# Fitting an antibody to a bacterial transcriptional regulator

A protein surface that mixes charged, polar and hydrophobic groups poses a problem of compensation: a binder must repay the cost of every group it removes from water. The site considered here, on the NADH dehydrogenase transcriptional regulator of Gammaproteobacteria, spreads such a mixture over helices, strands and loops.

Target sequence: MEKRLPGLDLDALRSFVTGMECGSFAQAALRLSRSTSAVSAQLKKLESQCGAALVTKQGRHLVLTAEGEKLMSYARRLLALQ

Starting antibody Fv: VH: EVQLVQSGAEVKKPGSSVKVSCKASGGSFRSSTISWVRQAPGQGLEWMGVIIVVTGKINYAQKFQGRVTITADESTSTAYMELSSLRSEDTAVYYCARKELSIDGGPKDYWGQGTLVTVSS VL: NFMLTQPHSVSESPGKTVTISCTRSSGSIGGGLLQWYQQRPGSAPTTVIYEGKNRPSGVPDRFSGSIDSSSNSASLTISGLKTEDEADYYCQSEDEGPLLRVFGGGTKLTVL

Modelled complex:
């Protein structure tokens, strides 16, 4: 049974997955022809839709939350079916 | 502060293998990438490959495909690079470099101190 | 696939300004995230410019970077040269972020 969060923005999911797979949200923005501010807004929108933070700061850098790791696993499978 | 400490210098014979370690401290090892870059004496920097720790995704430079293996052990926060079938031209300083995840690409890499590998008979 | 070409060496007097070029052979210079590294003898490289023009914390503002799409090149400019700036400088493109990195051949800066 596919686990699904209602109303998720597929473009935001693609930005999230691309950033994690490249190891760089700046490169995700470049590859997706978006600004870094647009990618940041998409991550915030996705967190709002999930009701939880997906990344958090550790020192100067971002780390995945437990919710972010779960969403990453789901999103990779979902986007692979598209 | 983020710090990378590499294993010590090695002298190897042609045809053998070397495995260099890169132990990370500070920051989040899981949310980072570890690249390997080498520099032959008097030469420039040459990228060898990378691992994205959180996904386990690896990419190797074409020149080293088939001879290099890059791994990471999250329990010890240590990355490894193994280069096989060594030749004299593999004599170089081998660096690990770490970049942590960020929205804006982050301001800098963190580099290990380098590991001299000498290949001679 | 592509090369980044730098001059082999540049030199200039203390207090003056030097510009180091980095020309991309194929594809757009803006197609990847461009970095500049400084390497002093016996030391690991350190980042002086990231994403073409940004300085990491701790890098003096006399270091600046720029991109010129018309010449398909990047430039590192160092004003107010100091003897401590004597080093090798490398440009590097991150065409798929850290998944693909290409280094320029390096430029030896001599401060006379």
């Amino acid at each position: 049974m596919e686990k699904r969060l209602p109303g998720l923005d597929l473009d935001a999911l693609r930005s999230f997955v691309t950033g994690m797979e490249c190891g760089s949200f700046a490169q995700a923005a470049l590859r997706l022809s978006r600004s870094t501010s647009a990618v940041s807004a998409q991550l915030k929108k996705l967190e709002s839709q999930c009701g939880a933070a997906l990344v958090t700061k550790q020192g100067r850098h971002l780390v995945l939350t437990a919710e972010g790791e779960k969403l990453m696993s789901y999103a990779r499978r979902l986007l692979a079916l598209q | 502060e983020v710090q990378l400490v590499q294993s010590g210098a090695e002298v190897k014979k042609p045809g053998s293998s070397v495995k260099v370690s890169c132990k990370a401290s500070g920051g989040s090892f899981r949310s980072s990438t570890i690249s390997w870059v080498r520099q032959a004496p008097g030469q420039g920097l040459e990228w060898m490959g990378v691992i994205i720790v959180v996904t386990g995704k690896i990419n190797y430079a074409q020149k080293f495909q088939g001879r290099v293996t890059i791994t990471a052990d999250e329990s010890t926060s240590t990355a490894y690079m193994e280069l096989s079938s060594l030749r004299s031209e593999d004599t170089a300083v081998y660096y690990c470099a770490r970049k942590e995840l960020s929205i804006d690409g982050g301001p800098k890499d963190y580099w290990g101190q380098g590991t001299l590998v000498t290949v001679s008979s | 696939n592509f090369m980044l070409t730098q001059p082999h060496s540049v030199s200039e007097s203390p207090g003056k300004t030097v510009t180091i070029s980095c020309t991309r052979s194929s594809g757009s210079i803006g197609g990847g995230l461009l970095q500049w590294y400084q390497q002093r003898p016996g030391s690991a490289p350190t980042t002086v410019i990231y994403e073409g023009k940004n300085r990491p914390s701790g890098v003096p503002d006399r270091f600046s970077g720029s991109i010129d799409s018309s010449s398909n090149s990047a430039s590192l400019t160092i004003s107010g040269l100091k003897t401590e700036d004597e080093a090798d400088y490398y440009c590097q493109s991150e065409d798929e972020g850290p998944l693909l990195r290409v280094f320029g051949g390096g430029t030896k800066l001599t401060v006379l």

All structures and binding outcomes here are computational predictions, not measurements. Numbering is sequential along each chain, rather than by an antibody convention. H: and L: mark the binder's heavy and light chains, and target residues carry no prefix. Each trial is compared with the parent, the best design so far.

## H:K99→R and L:G31→R

These mutations lie in CDR-H3 and CDR-L1 of a starting design whose placement is too uncertain to assign contacts. Their predicted effect is that binding gets stronger, and both are kept. H:R99 grazes G23 and L:R31 grazes L30, contacts too slight to explain the gain.

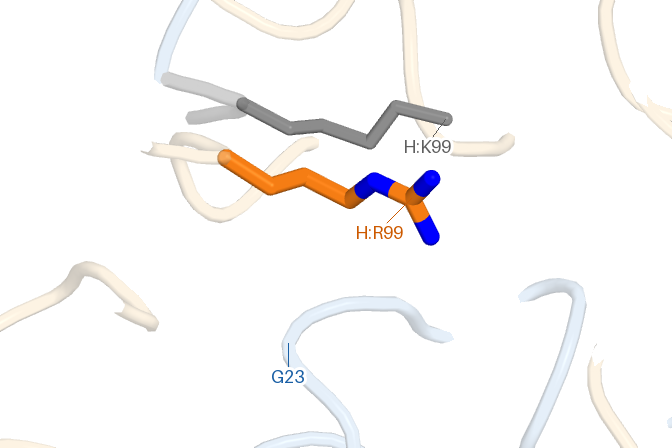
H:K99→R beside G23, with the old side chain gray, the new one orange and the target blue. Dashes in these pictures mark polar contacts in a single prediction; the text goes by what most predictions agree on, which may be fewer bonds.

## H:E100→L and H:L101→I

In CDR-H3, H:E100 rests on H61, while H:L101 contacts M20, G23, F25 and L62 and forms a backbone hydrogen bond with L62. Predicted binding goes up sharply, and both mutations are kept. These contacts persist, H:V54 reaches M72, and H:I103 gains a backbone bond to R60 while leaving L62. Leucine may be cheaper to bury than glutamate, and branched isoleucine may steady the loop, but their contributions cannot be separated.

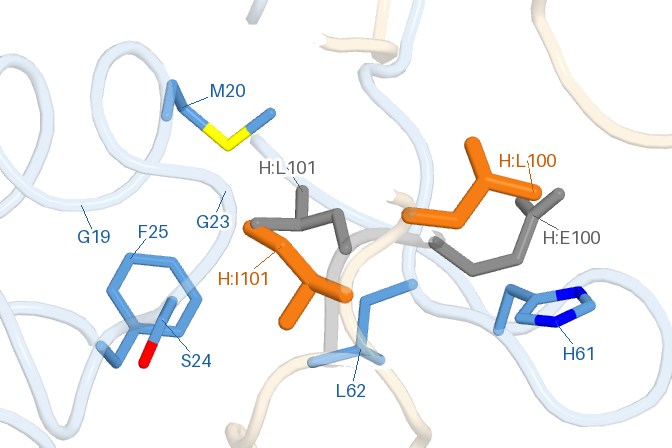
H:E100→L and H:L101→I near M20, F25, H61 and L62.

## H:T55→N and L:S57→E

H:T55 in CDR-H2 lies against E21, and L:S57 in CDR-L2 hydrogen-bonds to R60. The mutations are predicted to strongly disfavor binding, so the parent stands. H:N55 hydrogen-bonds to E21 and L:E57 forms a salt bridge with R60, but H:G105 loses its backbone bond to F25. The new polar contacts may come at the expense of CDR-H3's fit.

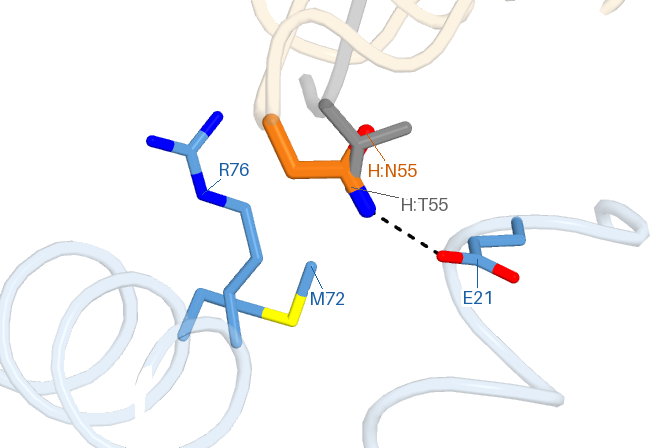
H:T55→N near E21, M72 and R76.

## H:V54→L and H:I101→F

H:V54 in CDR-H2 touches M72, and H:I101 occupies the hydrophobic patch around F25. The computed effect of enlarging both is weaker binding, and neither is retained. H:L54 adds M20 and L64, and H:F101 adds S24, yet the H:G105 bond to F25 again disappears. The extra bulk plausibly displaces the neighboring backbone.

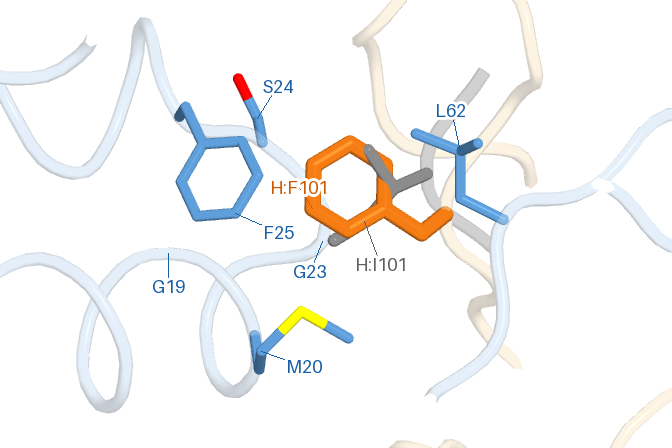
H:I101→F among M20, S24, F25 and L62.

## H:V54→Y and L:E94→H

H:V54 sits against M72, while L:E94 in CDR-L3 only brushes Q27. Predicted binding drops steeply, and the pair is discarded. The variant cannot be placed reliably, so crowding by the tyrosine ring remains a conjecture.

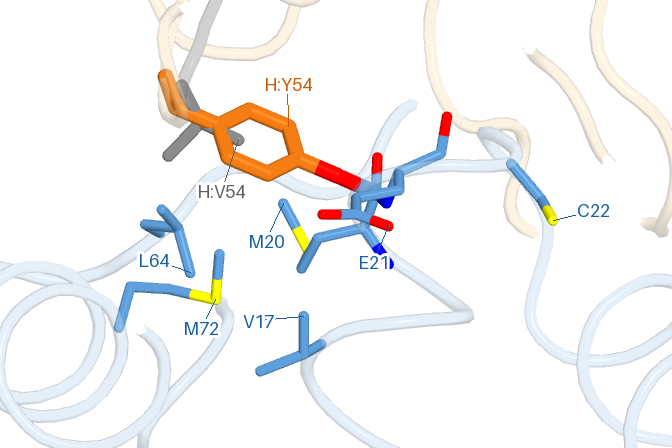
H:V54→Y near M20, L64 and M72.

## H:S31→N and H:L100→E

H:S31 in CDR-H1 contacts V63 and hydrogen-bonds to the L64 backbone; H:L100 rests on H61. These mutations are expected to disfavor binding heavily and are dropped. No dependable complex emerges. Restoring glutamate may undo part of the earlier gain, although asparagine could also fit poorly.

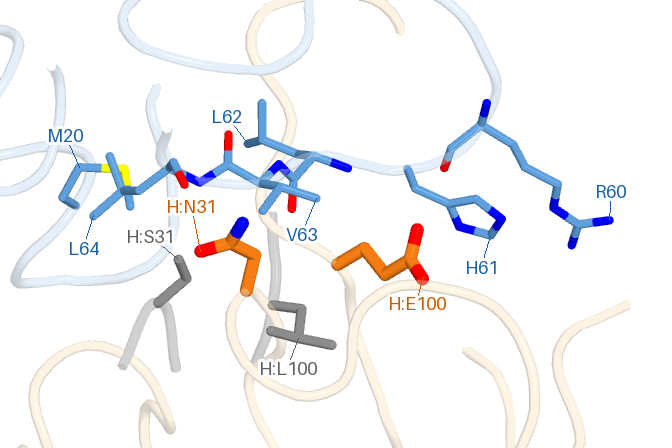
H:S31→N and H:L100→E along H61, V63 and L64.

## H:T33→R and L:G32→Y

H:T33 in CDR-H1 hydrogen-bonds to the E21 backbone, and L:G32 in CDR-L1 skims L30. The predicted effect is stronger binding, and this variant becomes the parent. H:R33 lies against C22 and bonds to its backbone, whereas L:Y32 scarcely reaches R31. CDR-H2 gains contact with E69 and M72 as CDR-H3 loses some with R60 and H61. Arginine may suit an exposed carbonyl at the helix end, though its role is not isolated.

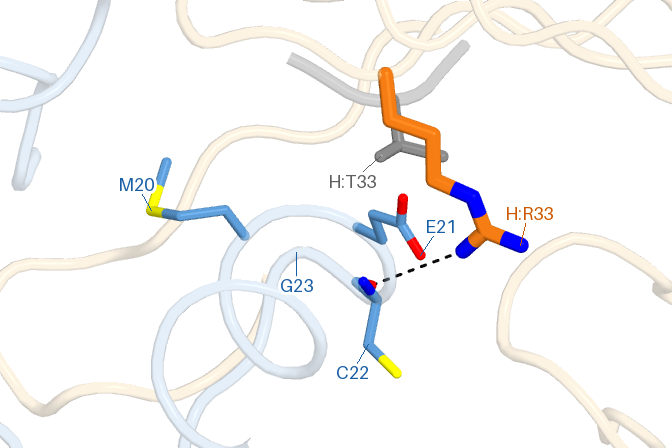
H:T33→R beside E21 and C22.

## H:K108→R and L:P98→N

H:K108 in CDR-H3 lightly touches H61, and L:P98 in CDR-L3 leans on E21. Computed binding goes down, so the parent remains. L:N98 contacts C22 and hydrogen-bonds to R31, but H:R108 approaches R60, where repulsion between positive charges may outweigh those gains.

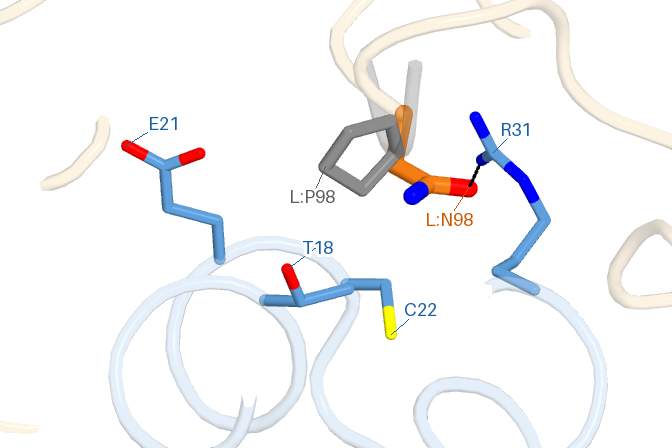
L:P98→N near E21, C22 and R31.

## H:K57→R and L:P98→N

H:K57 in CDR-H2 forms a salt bridge with E21, which L:P98 also touches. The pair has a roughly neutral influence on predicted binding and is not adopted. H:R57 keeps the bridge and adds packing, perhaps offset by the nearby positive R76, while L:N98 meets C22 and R31. Tolerance of asparagine here points tentatively to H:R108 as the preceding trial's liability.

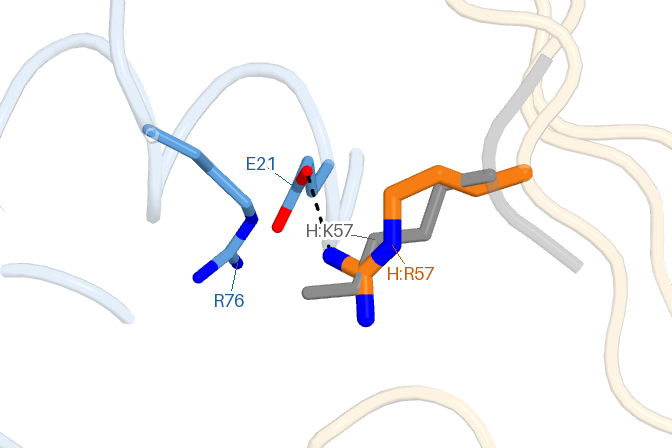
H:K57→R near E21 and R76.

## H:L100→Y and L:L33→I

H:L100 contacts H61, and L:L33 in CDR-L1 covers A26, Q27 and L30. The expected effect is much weaker binding, and the parent is retained. H:Y100 adds V63, but H:I103 loses K57. L:I33 gives up A26 and L30, keeping Q27 and bonding to it through the backbone. Either tyrosine's bulk or isoleucine's shape could be responsible.

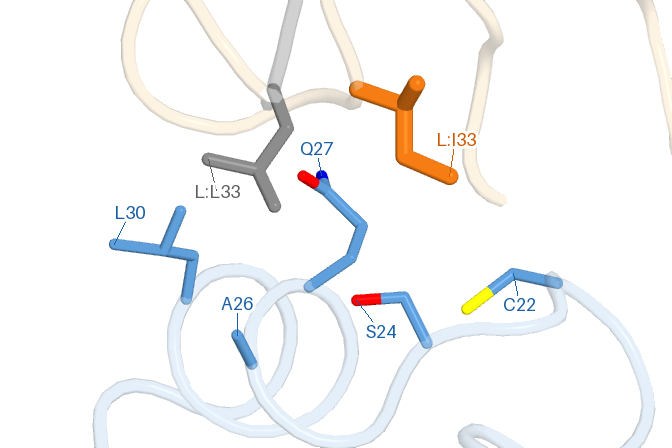
L:L33→I beside A26, Q27 and L30.

## L:L33→T and L:E96→D

L:L33 again starts against A26, Q27 and L30, while L:E96 in CDR-L3 just reaches R31. Predicted binding stays about level, and the parent is unchanged. L:D96 remains marginal, and L:T33 trades A26 and L30 for hydrogen bonds to Q27. Its hydroxyl, which isoleucine lacks, may compensate for the lost packing.

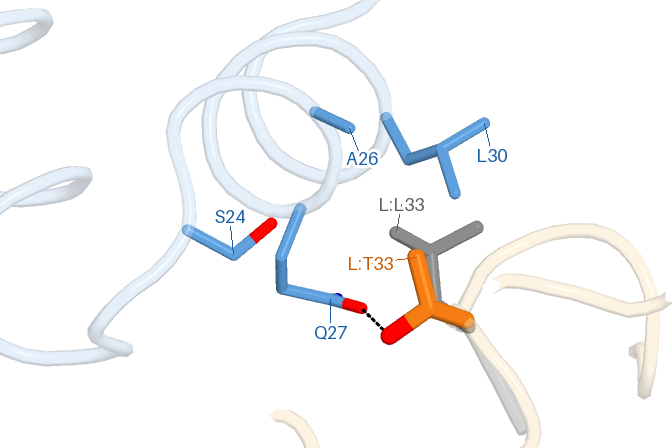
L:L33→T beside A26, Q27 and L30.

## H:I101→S and H:P107→Q

Within CDR-H3, H:I101 fills the hydrophobic patch and H:P107 rests on S24. The mutations disfavor modelled binding and are set aside. H:S101 keeps the L62 backbone bond but loses M20 and F25, while H:Q107 bonds to the C22 backbone. The binder shifts, drawing CDR-H1 off V63. Lost hydrophobic contact and a looser loop may both contribute.

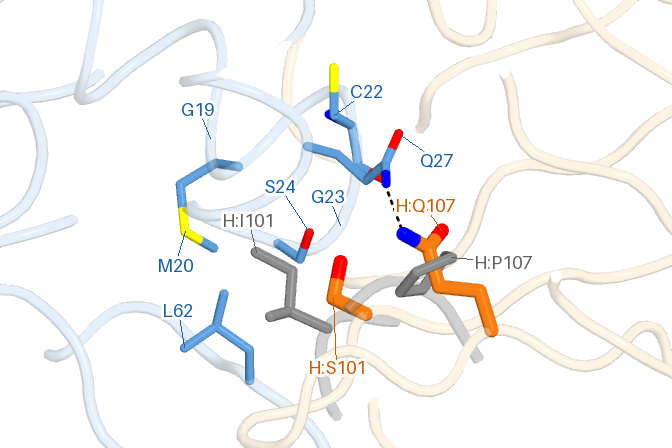
H:I101→S and H:P107→Q near M20, C22, S24 and L62.

## H:L100→E and H:I101→L

This trial restores the starting residues where H:L100 meets H61 and H:I101 meets M20, G23, F25 and L62. The predicted effect is far weaker binding, so the parent stands. The side chains touch the same partners, but the backbone bond to L62 is lost. The leucine–isoleucine pair thus appears to matter through burial or backbone geometry.

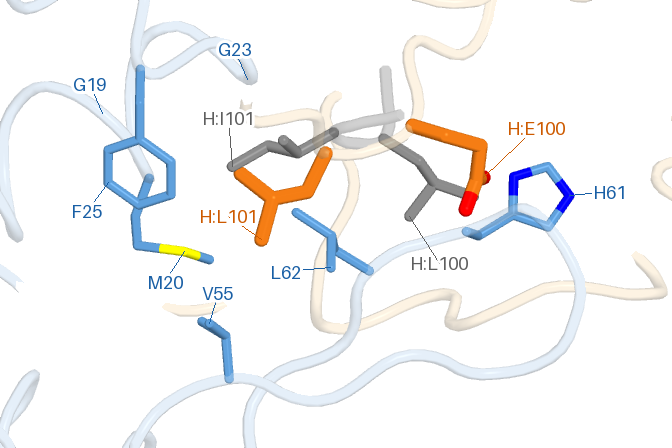
H:L100→E and H:I101→L near F25, H61 and L62.

## H:R30→Y and H:P107→H

H:R30 in CDR-H1 forms a salt bridge with E69, and H:P107 contacts S24. Expected binding falls markedly, and both mutations are rejected. No trustworthy placement is available to explain this, though removing a charge pair and a rigid proline could each be costly.

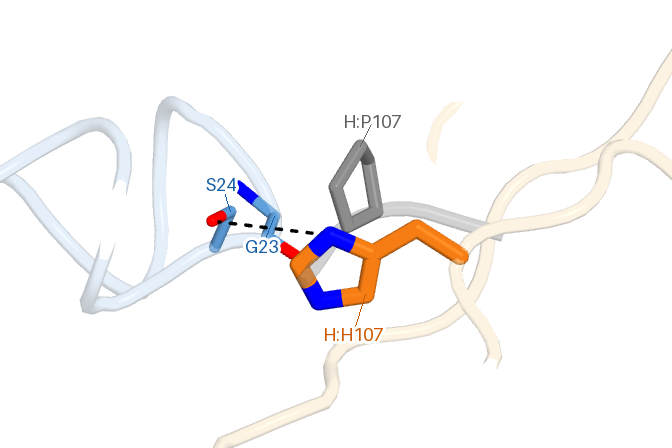
H:P107→H beside G23 and S24.

## H:I103→L and L:L33→I

H:I103 in CDR-H3 touches K57 and L62 and pairs with the R60 backbone; L:L33 spans A26, Q27 and L30. The mutations are predicted to disfavor binding greatly and are not kept. H:L103 retains L62 but exchanges K57 for F25 and bonds to the A26 backbone instead, suggesting a rearranged loop tip. L:I33 again contacts only Q27 and may share responsibility.

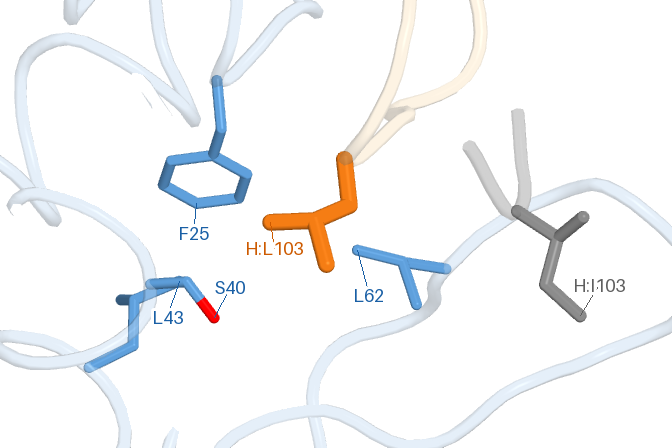
H:I103→L near F25 and L62, with the parent superimposed on the new pose.

## What the target asks of a binder

The best design carries H:T33→R, H:K99→R, H:E100→L, H:L101→I, L:G31→R and L:G32→Y. Its interface is confidently modelled, and its predicted binding far exceeds that of the start.

Final sequence: VH: EVQLVQSGAEVKKPGSSVKVSCKASGGSFRSSRISWVRQAPGQGLEWMGVIIVVTGKINYAQKFQGRVTITADESTSTAYMELSSLRSEDTAVYYCARRLISIDGGPKDYWGQGTLVTVSS VL: NFMLTQPHSVSESPGKTVTISCTRSSGSIGRYLLQWYQQRPGSAPTTVIYEGKNRPSGVPDRFSGSIDSSSNSASLTISGLKTEDEADYYCQSEDEGPLLRVFGGGTKLTVL

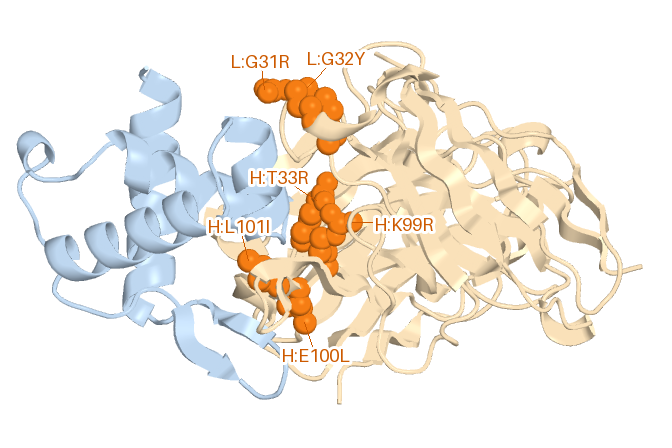
The final complex, with the target pale blue, the binder pale orange and mutated side chains as orange spheres.

The predictions favor an interface centered on CDR-H3, with medium-sized aliphatic side chains: H:L100 on H61, H:I101 among M20, F25 and L62, and H:I103 against K57 and L62. Backbone hydrogen bonds from H:I101, H:I103 and H:G105 secure the loop, and H:P107 rests on S24.

Around this center, they favor long hydrogen-bond donors, with H:R33 and H:R99 reaching the C22 backbone and L:R31 reaching R31 and S33. They also favor keeping the salt bridges from H:R30 to E69 and H:K57 to E21, a compact H:V54 against M72, and L:L33 beside Q27, where threonine appears tolerated.

Because the mutations come in pairs, individual cautions are provisional. The predictions argue against glutamate or tyrosine in place of H:L100, replacing H:I101 or H:P107, enlarging H:V54, and bringing positive charge close to R60. Even exchanges between leucine and isoleucine deserve care, and added contacts do not appear to repay disturbing CDR-H3's backbone bonds.